Biochemist: The target is a DUF1918 domain-containing protein from Actinomycetes.
Target sequence: MKAQPGDWLVVHSHIEGRHDRRAEILATGPDGEPPFTVRWTDDEHEGLFFPGPDSQILTPAEQAAHARAEAELIDRVQATIGRTTTDR
Starting nanobody, numbered sequentially: QVQLVESGGGLVQAGGSLRLSCAASGRTSSINAMGWFRQAPGKERESVAAIIIRYDYLHYADSVKGRFTISRDNSKNTVYLQMNSLKPEDTAVYYCAAVTGSPTTEPRDWAYWGQGTQVTVSS

Predicted structure:
Amino acid sequence: MKAQPGDWLVVHSHIEGRHDRRAEILATGPDGEPPFTVRWTDDEHEGLFFPGPDSQILTPAEQAAHARAEAELIDRVQATIGRTTTDR
Amino acid sequence: QVQLVESGGGLVQAGGSLRLSCAASGRTSSINAMGWFRQAPGKERESVAAIIIRYDYLHYADSVKGRFTISRDNSKNTVYLQMNSLKPEDTAVYYCAAVTGSPTTEPRDWAYWGQGTQVTVSS
């Protein structure tokens, strides 16, 4: 599994009651190989990470697409609210 | 389920050597990494060395590089820690650990642990 700085990762939990964790990849080994130095979004902790079968690498574009889709959903909900208060 | 049993600890003079062993049993085919952590009295458990089986990669803490060597036997169920040029600051309980997911250097990210073996290095 290869990556480059600026990529993102998601670690999927198979344990009941645990949530997926997300991190920004800050550095890689030679030729984009693990281990990765990552910054976790939940606590801003930086550390080494060795990708296993429970992880997925996202490019900056894929991460941006996830953020855009989330923002569009929020905008749709807010536009519905705004339409009832501002539309004439 | 995975069970881990350490052996090989003991008392040794500074500058000496010890070899630790860790035998894994149970569902060992799912293990992605095996490694060694240590905990000295009053200190937090810390990473020492690991074999990342998935990537055929060896990791060492800076404090042990050049002195300690981790290896795995051909059966792939036993890992060893060869500890050379031992110092009093290496005195700790040494724990074998294993993980089936994505390993890190943080103890909390390792799922399976042995009971530990004491290493004492006298001056």
The structures and the changes in binding discussed here are all computed, not measured. The first variant is Y57G/R108L. Tyr57, in the second binding loop (CDR2), packs on the target's Pro35 and Phe50. Arg108, in the third (CDR3), forms a salt bridge with the target's Asp43 but sits near its like-charged Arg21. If we swap in this variant, does the binder hold onto the target any differently?

Structural biologist: Yes, it is predicted to lose hold. The model gives no trustworthy placement for the variant, so its new contacts can't be read. A likely reason is that glycine lacks tyrosine's ring and leucine lacks arginine's charge, though the pair doesn't show which loss matters more.

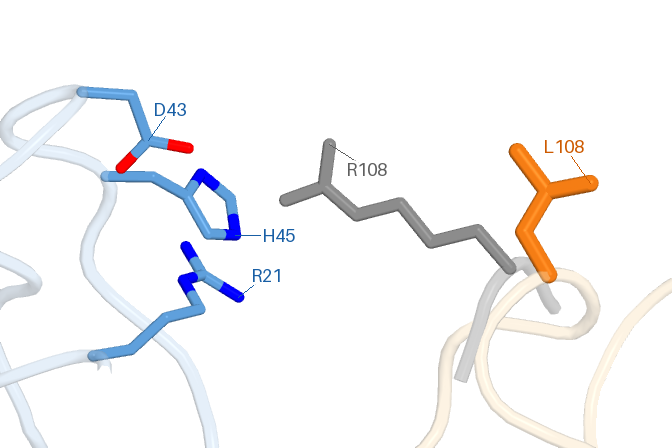
R108L near the target's Arg21, Asp43 and His45, with the old side chain gray, the new one orange and the target blue. In every panel, a dashed line is a polar contact in that particular model; the description keeps to bonds found in a majority of the models.

Biochemist: Next is G101I alone. Gly101, in CDR3, only grazes the target's Gly52, Pro53 and Asp54. Would swapping the running best for this variant improve our hit against the target?

Structural biologist: No, a predicted setback. The variant's pose is too uncertain to show what Ile101 touches. Isoleucine is much bulkier than glycine, so crowding is a plausible cause.

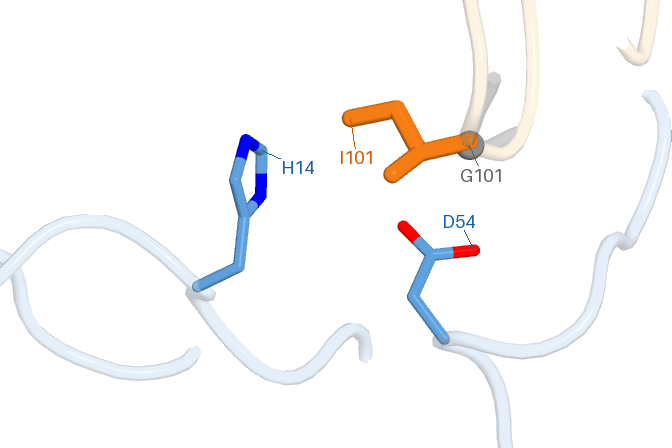
G101I near the target's His14 and Asp54.

Biochemist: Explain how N32V/G101Y changes binding to the target. Asn32, in the first loop (CDR1), lightly brushes the target's Pro53, and Gly101 has the same slight contacts as before.

Structural biologist: It is expected to erode binding. Again the modelled pose is unreliable. Tyrosine also puts bulk where glycine had none, which may be the trouble, but the share due to N32V is unknown.

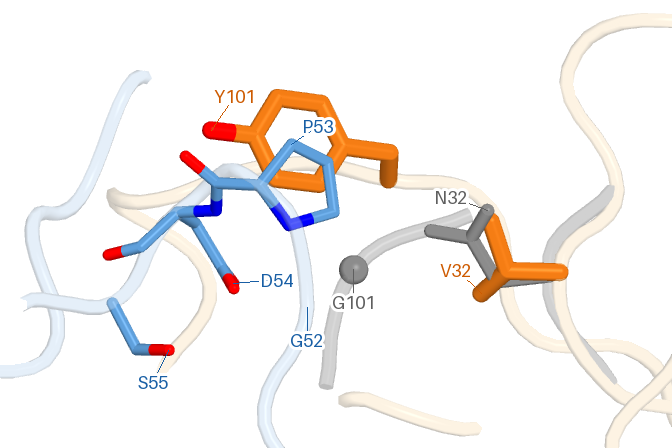
N32V and G101Y, laid onto the earlier design's pose, near the target's Gly52, Pro53, Asp54 and Ser55.

Biochemist: How would I52R/Y55E change the interaction with the target? Both residues are in CDR2. Ile52 packs on the target's Phe50. Tyr55 packs on Pro34, Phe50 and Pro51, and its side chain hydrogen-bonds to the backbone of Pro51.

Structural biologist: It would weaken it, by prediction. No dependable contacts emerge for either new residue. Both mutations put a charge against a largely hydrophobic patch, which probably suits it poorly.

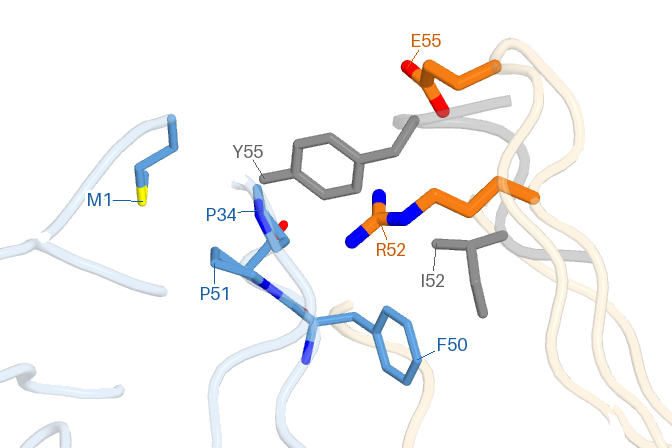
I52R and Y55E, laid onto the earlier design's pose, near the target's Met1, Pro34, Phe50 and Pro51.

Biochemist: Now N32Y/R54Q. Asn32 just brushes the target's Pro53. Arg54, in CDR2, packs on Gly52, and its side chain hydrogen-bonds to the backbone of Pro51. With this variant, does the binder hold on any differently?

Structural biologist: Yes, it is predicted to lose hold. The variant's placement can't be trusted, and the old contacts don't explain the loss clearly: glutamine is still polar, and Asn32 was contributing little.

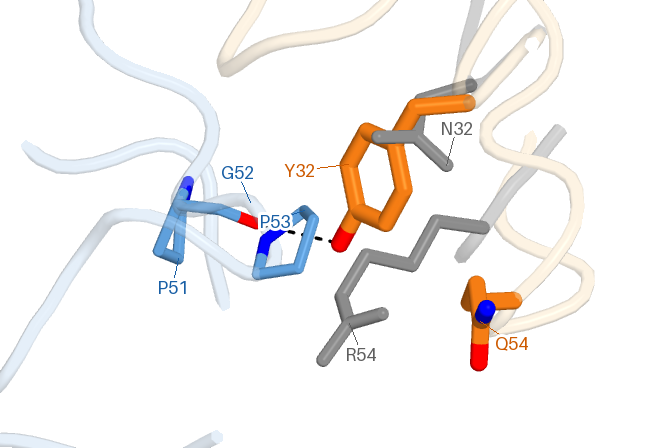
N32Y and R54Q near the target's Pro51, Gly52 and Pro53.

Biochemist: Would G101R/R108I be an improvement on the running best? Gly101 grazes the target's Gly52, Pro53 and Asp54, while Arg108 has its salt bridge with Asp43 and its like-charged neighbor, Arg21.

Structural biologist: No, a setback in the predictions. The pose is unsettled here too. Isoleucine cannot replace arginine's charge pairing with Asp43, a likely part of the problem, though G101R may add to it.

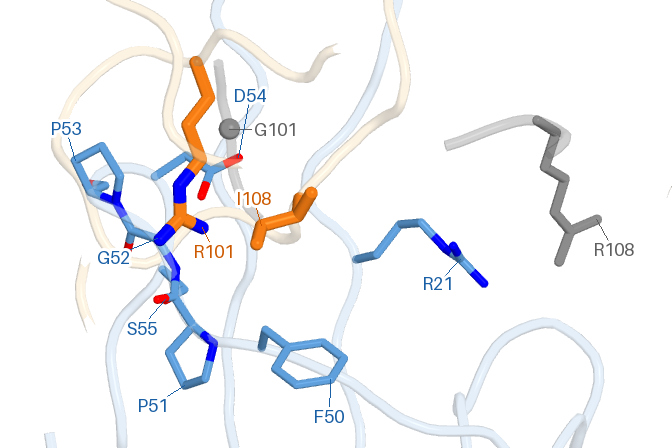
G101R and R108I, laid onto the earlier design's pose, near the target's Arg21 and residues Phe50 to Ser55.

Biochemist: What does R54V/S102H do to binding? Arg54 packs on the target's Gly52 and hydrogen-bonds to the Pro51 backbone. Ser102, in CDR3, packs on Phe49 and Pro51. Its side chain hydrogen-bonds to the Gly52 backbone and to Asp54, and its own backbone also hydrogen-bonds to Asp54.

Structural biologist: It erodes binding, according to the model, which finds no reliable arrangement for the new side chains. Histidine is larger than serine and may not fit among so many contacts, but the effect of R54V can't be separated out.

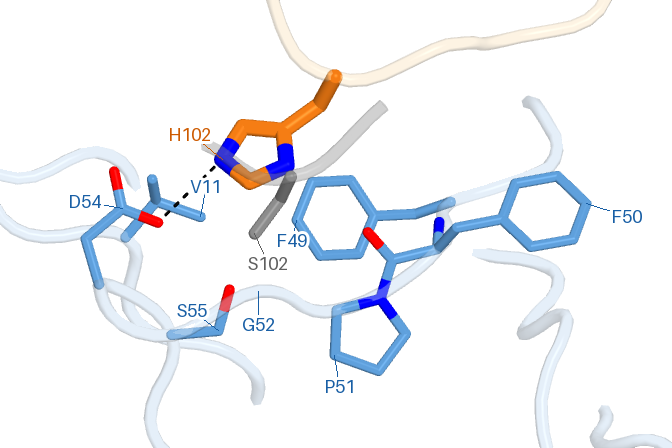
S102H near the target's Val11, Phe49, Phe50, Pro51, Gly52, Asp54 and Ser55.

Biochemist: How would T104M change the interaction? Thr104, in CDR3, packs on the target's Phe49.

Structural biologist: It is predicted to strengthen it, so Met104 is carried forward. Met104 packs on both Trp40 and Phe49, and the binder's Arg108 now packs on the target's Arg21. Methionine's longer hydrophobic side chain probably suits the two aromatic residues.

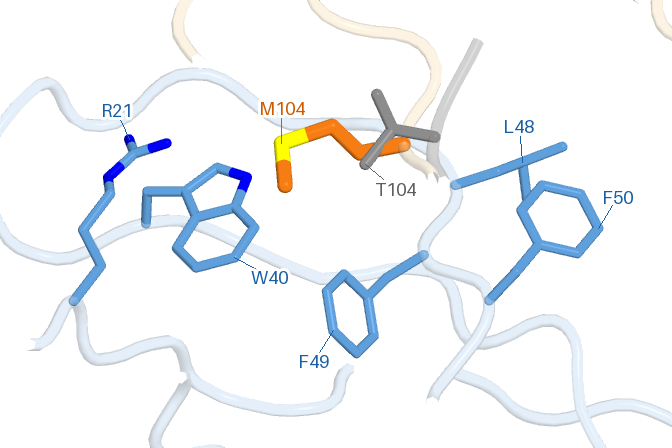
T104M near the target's Arg21, Trp40, Leu48, Phe49 and Phe50.

Biochemist: On that new running best, consider I52R/Y57S. Ile52 packs on the target's Phe50, and Tyr57 now packs on Pro35, Leu48 and Phe50. Does the binder hold on any differently?

Structural biologist: Yes, it is predicted to lose hold by a wide margin. No confident contacts replace the old ones. Both mutations swap a hydrophobic or aromatic side chain for a polar one beside Phe50, which likely costs packing.

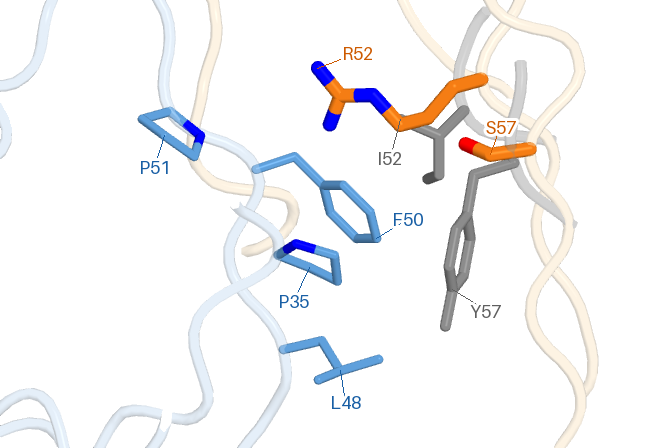
I52R and Y57S, laid onto the earlier design's pose, near the target's Pro35, Leu48, Phe50 and Pro51.

Biochemist: Would Y55W/T105Y improve our hit? Tyr55 packs on the target's Pro34 and Phe50 and hydrogen-bonds to the Pro51 backbone. Thr105, in CDR3, packs on Leu48 and hydrogen-bonds to its backbone through both its side chain and its own backbone.

Structural biologist: No, a large predicted setback. Where the new side chains would settle is unclear. Both are bulkier than those they replace, so crowding is possible, at one position or both.

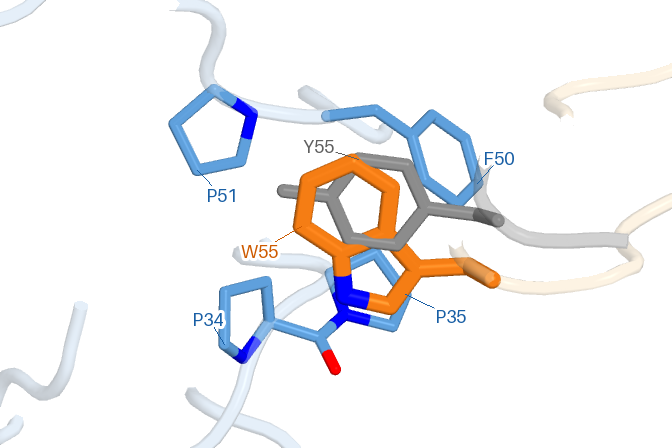
Y55W near the target's Pro34, Pro35, Phe50 and Pro51.

Biochemist: Explain briefly how Y57S/P103G changes binding. Tyr57 packs on the target's Pro35, Leu48 and Phe50. Pro103, in CDR3, packs on Phe50 and shares a backbone-to-backbone hydrogen bond with it.

Structural biologist: It is expected to erode binding severely. The model can't place the variant with confidence. Both mutations strip away side-chain surface that packed on Phe50, a reasonable but unseparated explanation.

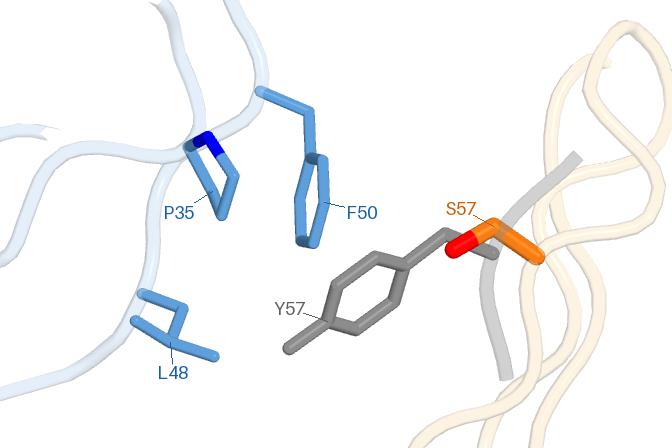
Y57S, laid onto the earlier design's pose, near the target's Pro35, Leu48 and Phe50.

Biochemist: How would R54F/P103A change the interaction? In the running best, Arg54 has no steady contact with the target, while Pro103 has the same packing and backbone hydrogen bond with Phe50.

Structural biologist: It would strengthen it greatly, by prediction, and both mutations are carried forward. Phe54 packs on the target's Phe50, Pro51 and Gly52, and Ala103 keeps both of proline's contacts. The added aromatic packing fits the gain, but the two mutations were not tried apart.

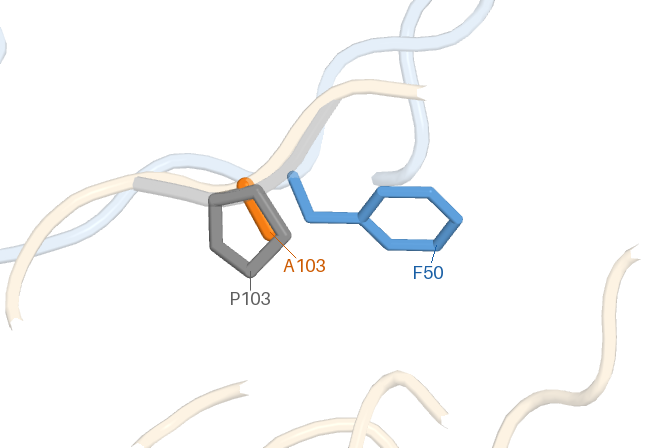
P103A near the target's Phe50.

Biochemist: The running best now has Phe54, Ala103 and Met104. Take M104R/D109S. Met104 packs on the target's Trp40 and Phe49, and Asp109, in CDR3, forms salt bridges with Arg18 and Arg21. Does this variant hold on any differently?

Structural biologist: Yes, it is predicted to lose hold by a wide margin. Arg104 still packs on Trp40 and Phe49 but sits near like-charged Arg21, and Ser109 has no steady contact. The binder's Arg108 also loses its packing on Arg21 and a salt bridge with Asp42. A poorer charge balance around Arg21 is the likely cause.

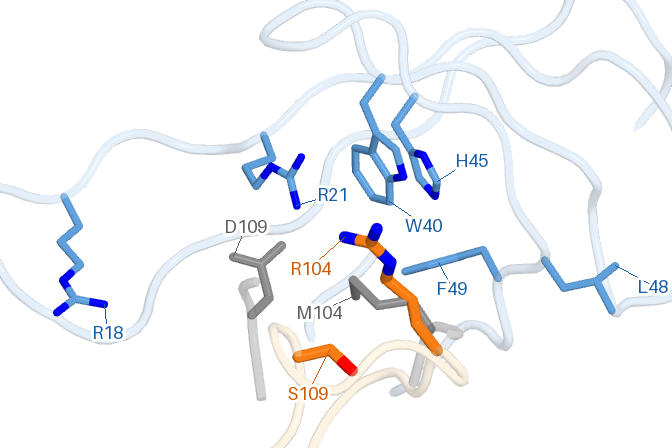
M104R and D109S near the target's Arg18, Arg21, Trp40, His45, Leu48 and Phe49.

Biochemist: Would M104E/R108Y be an improvement? Met104 packs on the target's Trp40 and Phe49. Arg108 packs on Arg21 despite the like charge, and has a salt bridge with Asp42.

Structural biologist: No, a large setback in the predictions. Neither new residue has a position worth interpreting. Tyrosine cannot supply arginine's charge for Asp42, a probable factor, but M104E may matter as much.

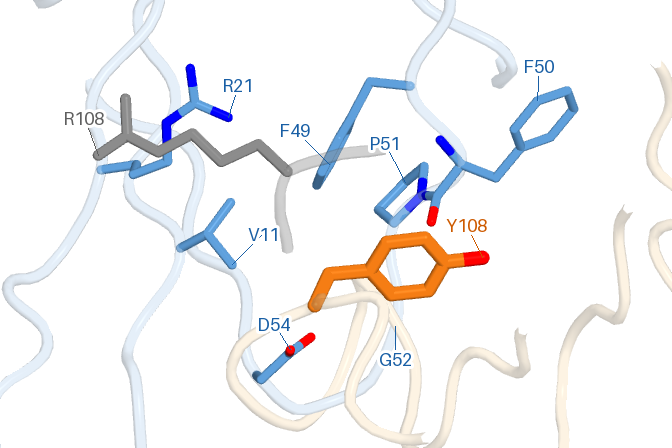
R108Y, laid onto the earlier design's pose, near the target's Val11, Arg21, Phe49, Phe50, Pro51, Gly52 and Asp54.

Biochemist: What does Y55N/S102W do? Tyr55 packs on the target's Pro34, Phe50 and Pro51 and hydrogen-bonds to the Pro51 backbone. Ser102 still has its packing on Phe49 and Pro51 and its hydrogen bonds to Gly52 and Asp54.

Structural biologist: It is predicted to erode binding heavily, with no clear pose to examine. Tryptophan is far larger than serine and may not fit there, though losing Tyr55 could also contribute.

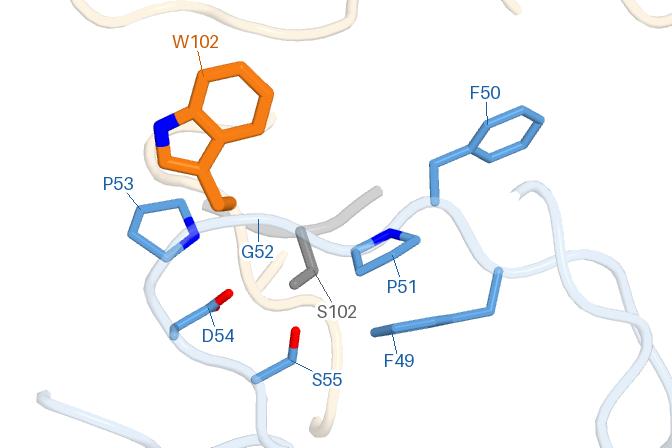
S102W, laid onto the earlier design's pose, near the target's Phe49, Phe50, Pro51, Gly52, Pro53, Asp54 and Ser55.

Biochemist: How would Y55I/M104T change the interaction? Tyr55 has those same contacts with Pro34, Phe50 and Pro51, and Met104 packs on the target's Trp40 and Phe49.

Structural biologist: It would strengthen it, by prediction, and both mutations are kept. Ile55 retains the packing but not the hydrogen bond, and Thr104 only grazes Trp40, Leu48, Phe49 and Phe50. Elsewhere in the binder, Phe54 trades Phe50 for Pro53, His59 and Thr105 gain packing on Phe50, and Arg108 loses its contacts with Arg21 and Asp42. The new packing on Phe50 may outweigh what is lost, but neither mutation can claim the gain alone.

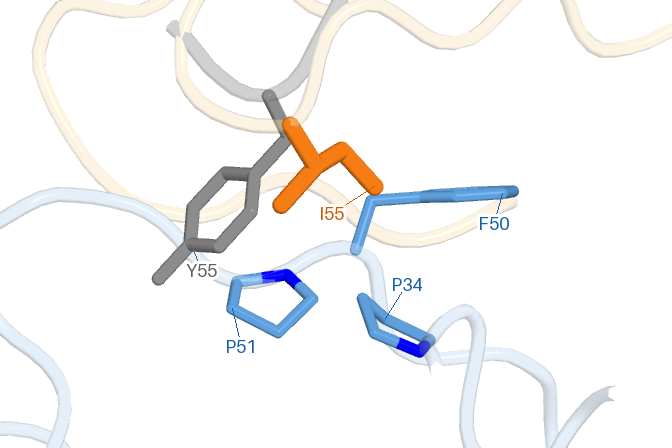
Y55I near the target's Pro34, Phe50 and Pro51, with the old binder laid onto the new pose.

Biochemist: Which design is the overall best, then?

Structural biologist: This last one, predicted to bind far better than the start. It differs from the starting nanobody by R54F/Y55I/P103A, since position 104 is back to threonine.
Final sequence: QVQLVESGGGLVQAGGSLRLSCAASGRTSSINAMGWFRQAPGKERESVAAIIIFIDYLHYADSVKGRFTISRDNSKNTVYLQMNSLKPEDTAVYYCAAVTGSATTEPRDWAYWGQGTQVTVSS

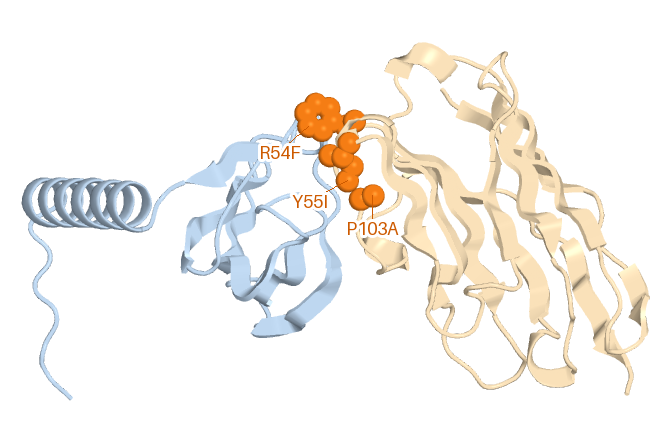
The whole final complex, with the target pale blue, the binder pale orange and the side chains that differ from the start shown as orange spheres.

Biochemist: So what does this target want from a binder?

Structural biologist: The predictions favor a hydrophobic CDR2 surface against the target's Pro34, Pro35, Phe50 and Pro51. That means keeping Ile52 and Tyr57, with isoleucine at 55 and phenylalanine at 54. Arginine at 52, glycine or serine at 57, and glutamate, asparagine or tryptophan at 55 all appear in losing variants, though never alone.

In CDR3, they favor a small Ser102 for its hydrogen bonds to Gly52 and Asp54, and alanine at 103, where glycine came with a large loss. Thr105 is best left alone, as its one replacement, tyrosine, also came with a large loss. Gly101 should stay small: isoleucine lost by itself, and tyrosine and arginine lost in pairs.

Charge matters at the edge. Arg108 pairs with the target's Asp43 and Asp109 with its Arg21, and every variant that removed either charge lost. Position 104 is less settled: methionine helped early, threonine returned in a winning pair, and both charged replacements came with large losses. Finally, Glu106 hydrogen-bonds to the target's His45 in the final model, but no variant tests it.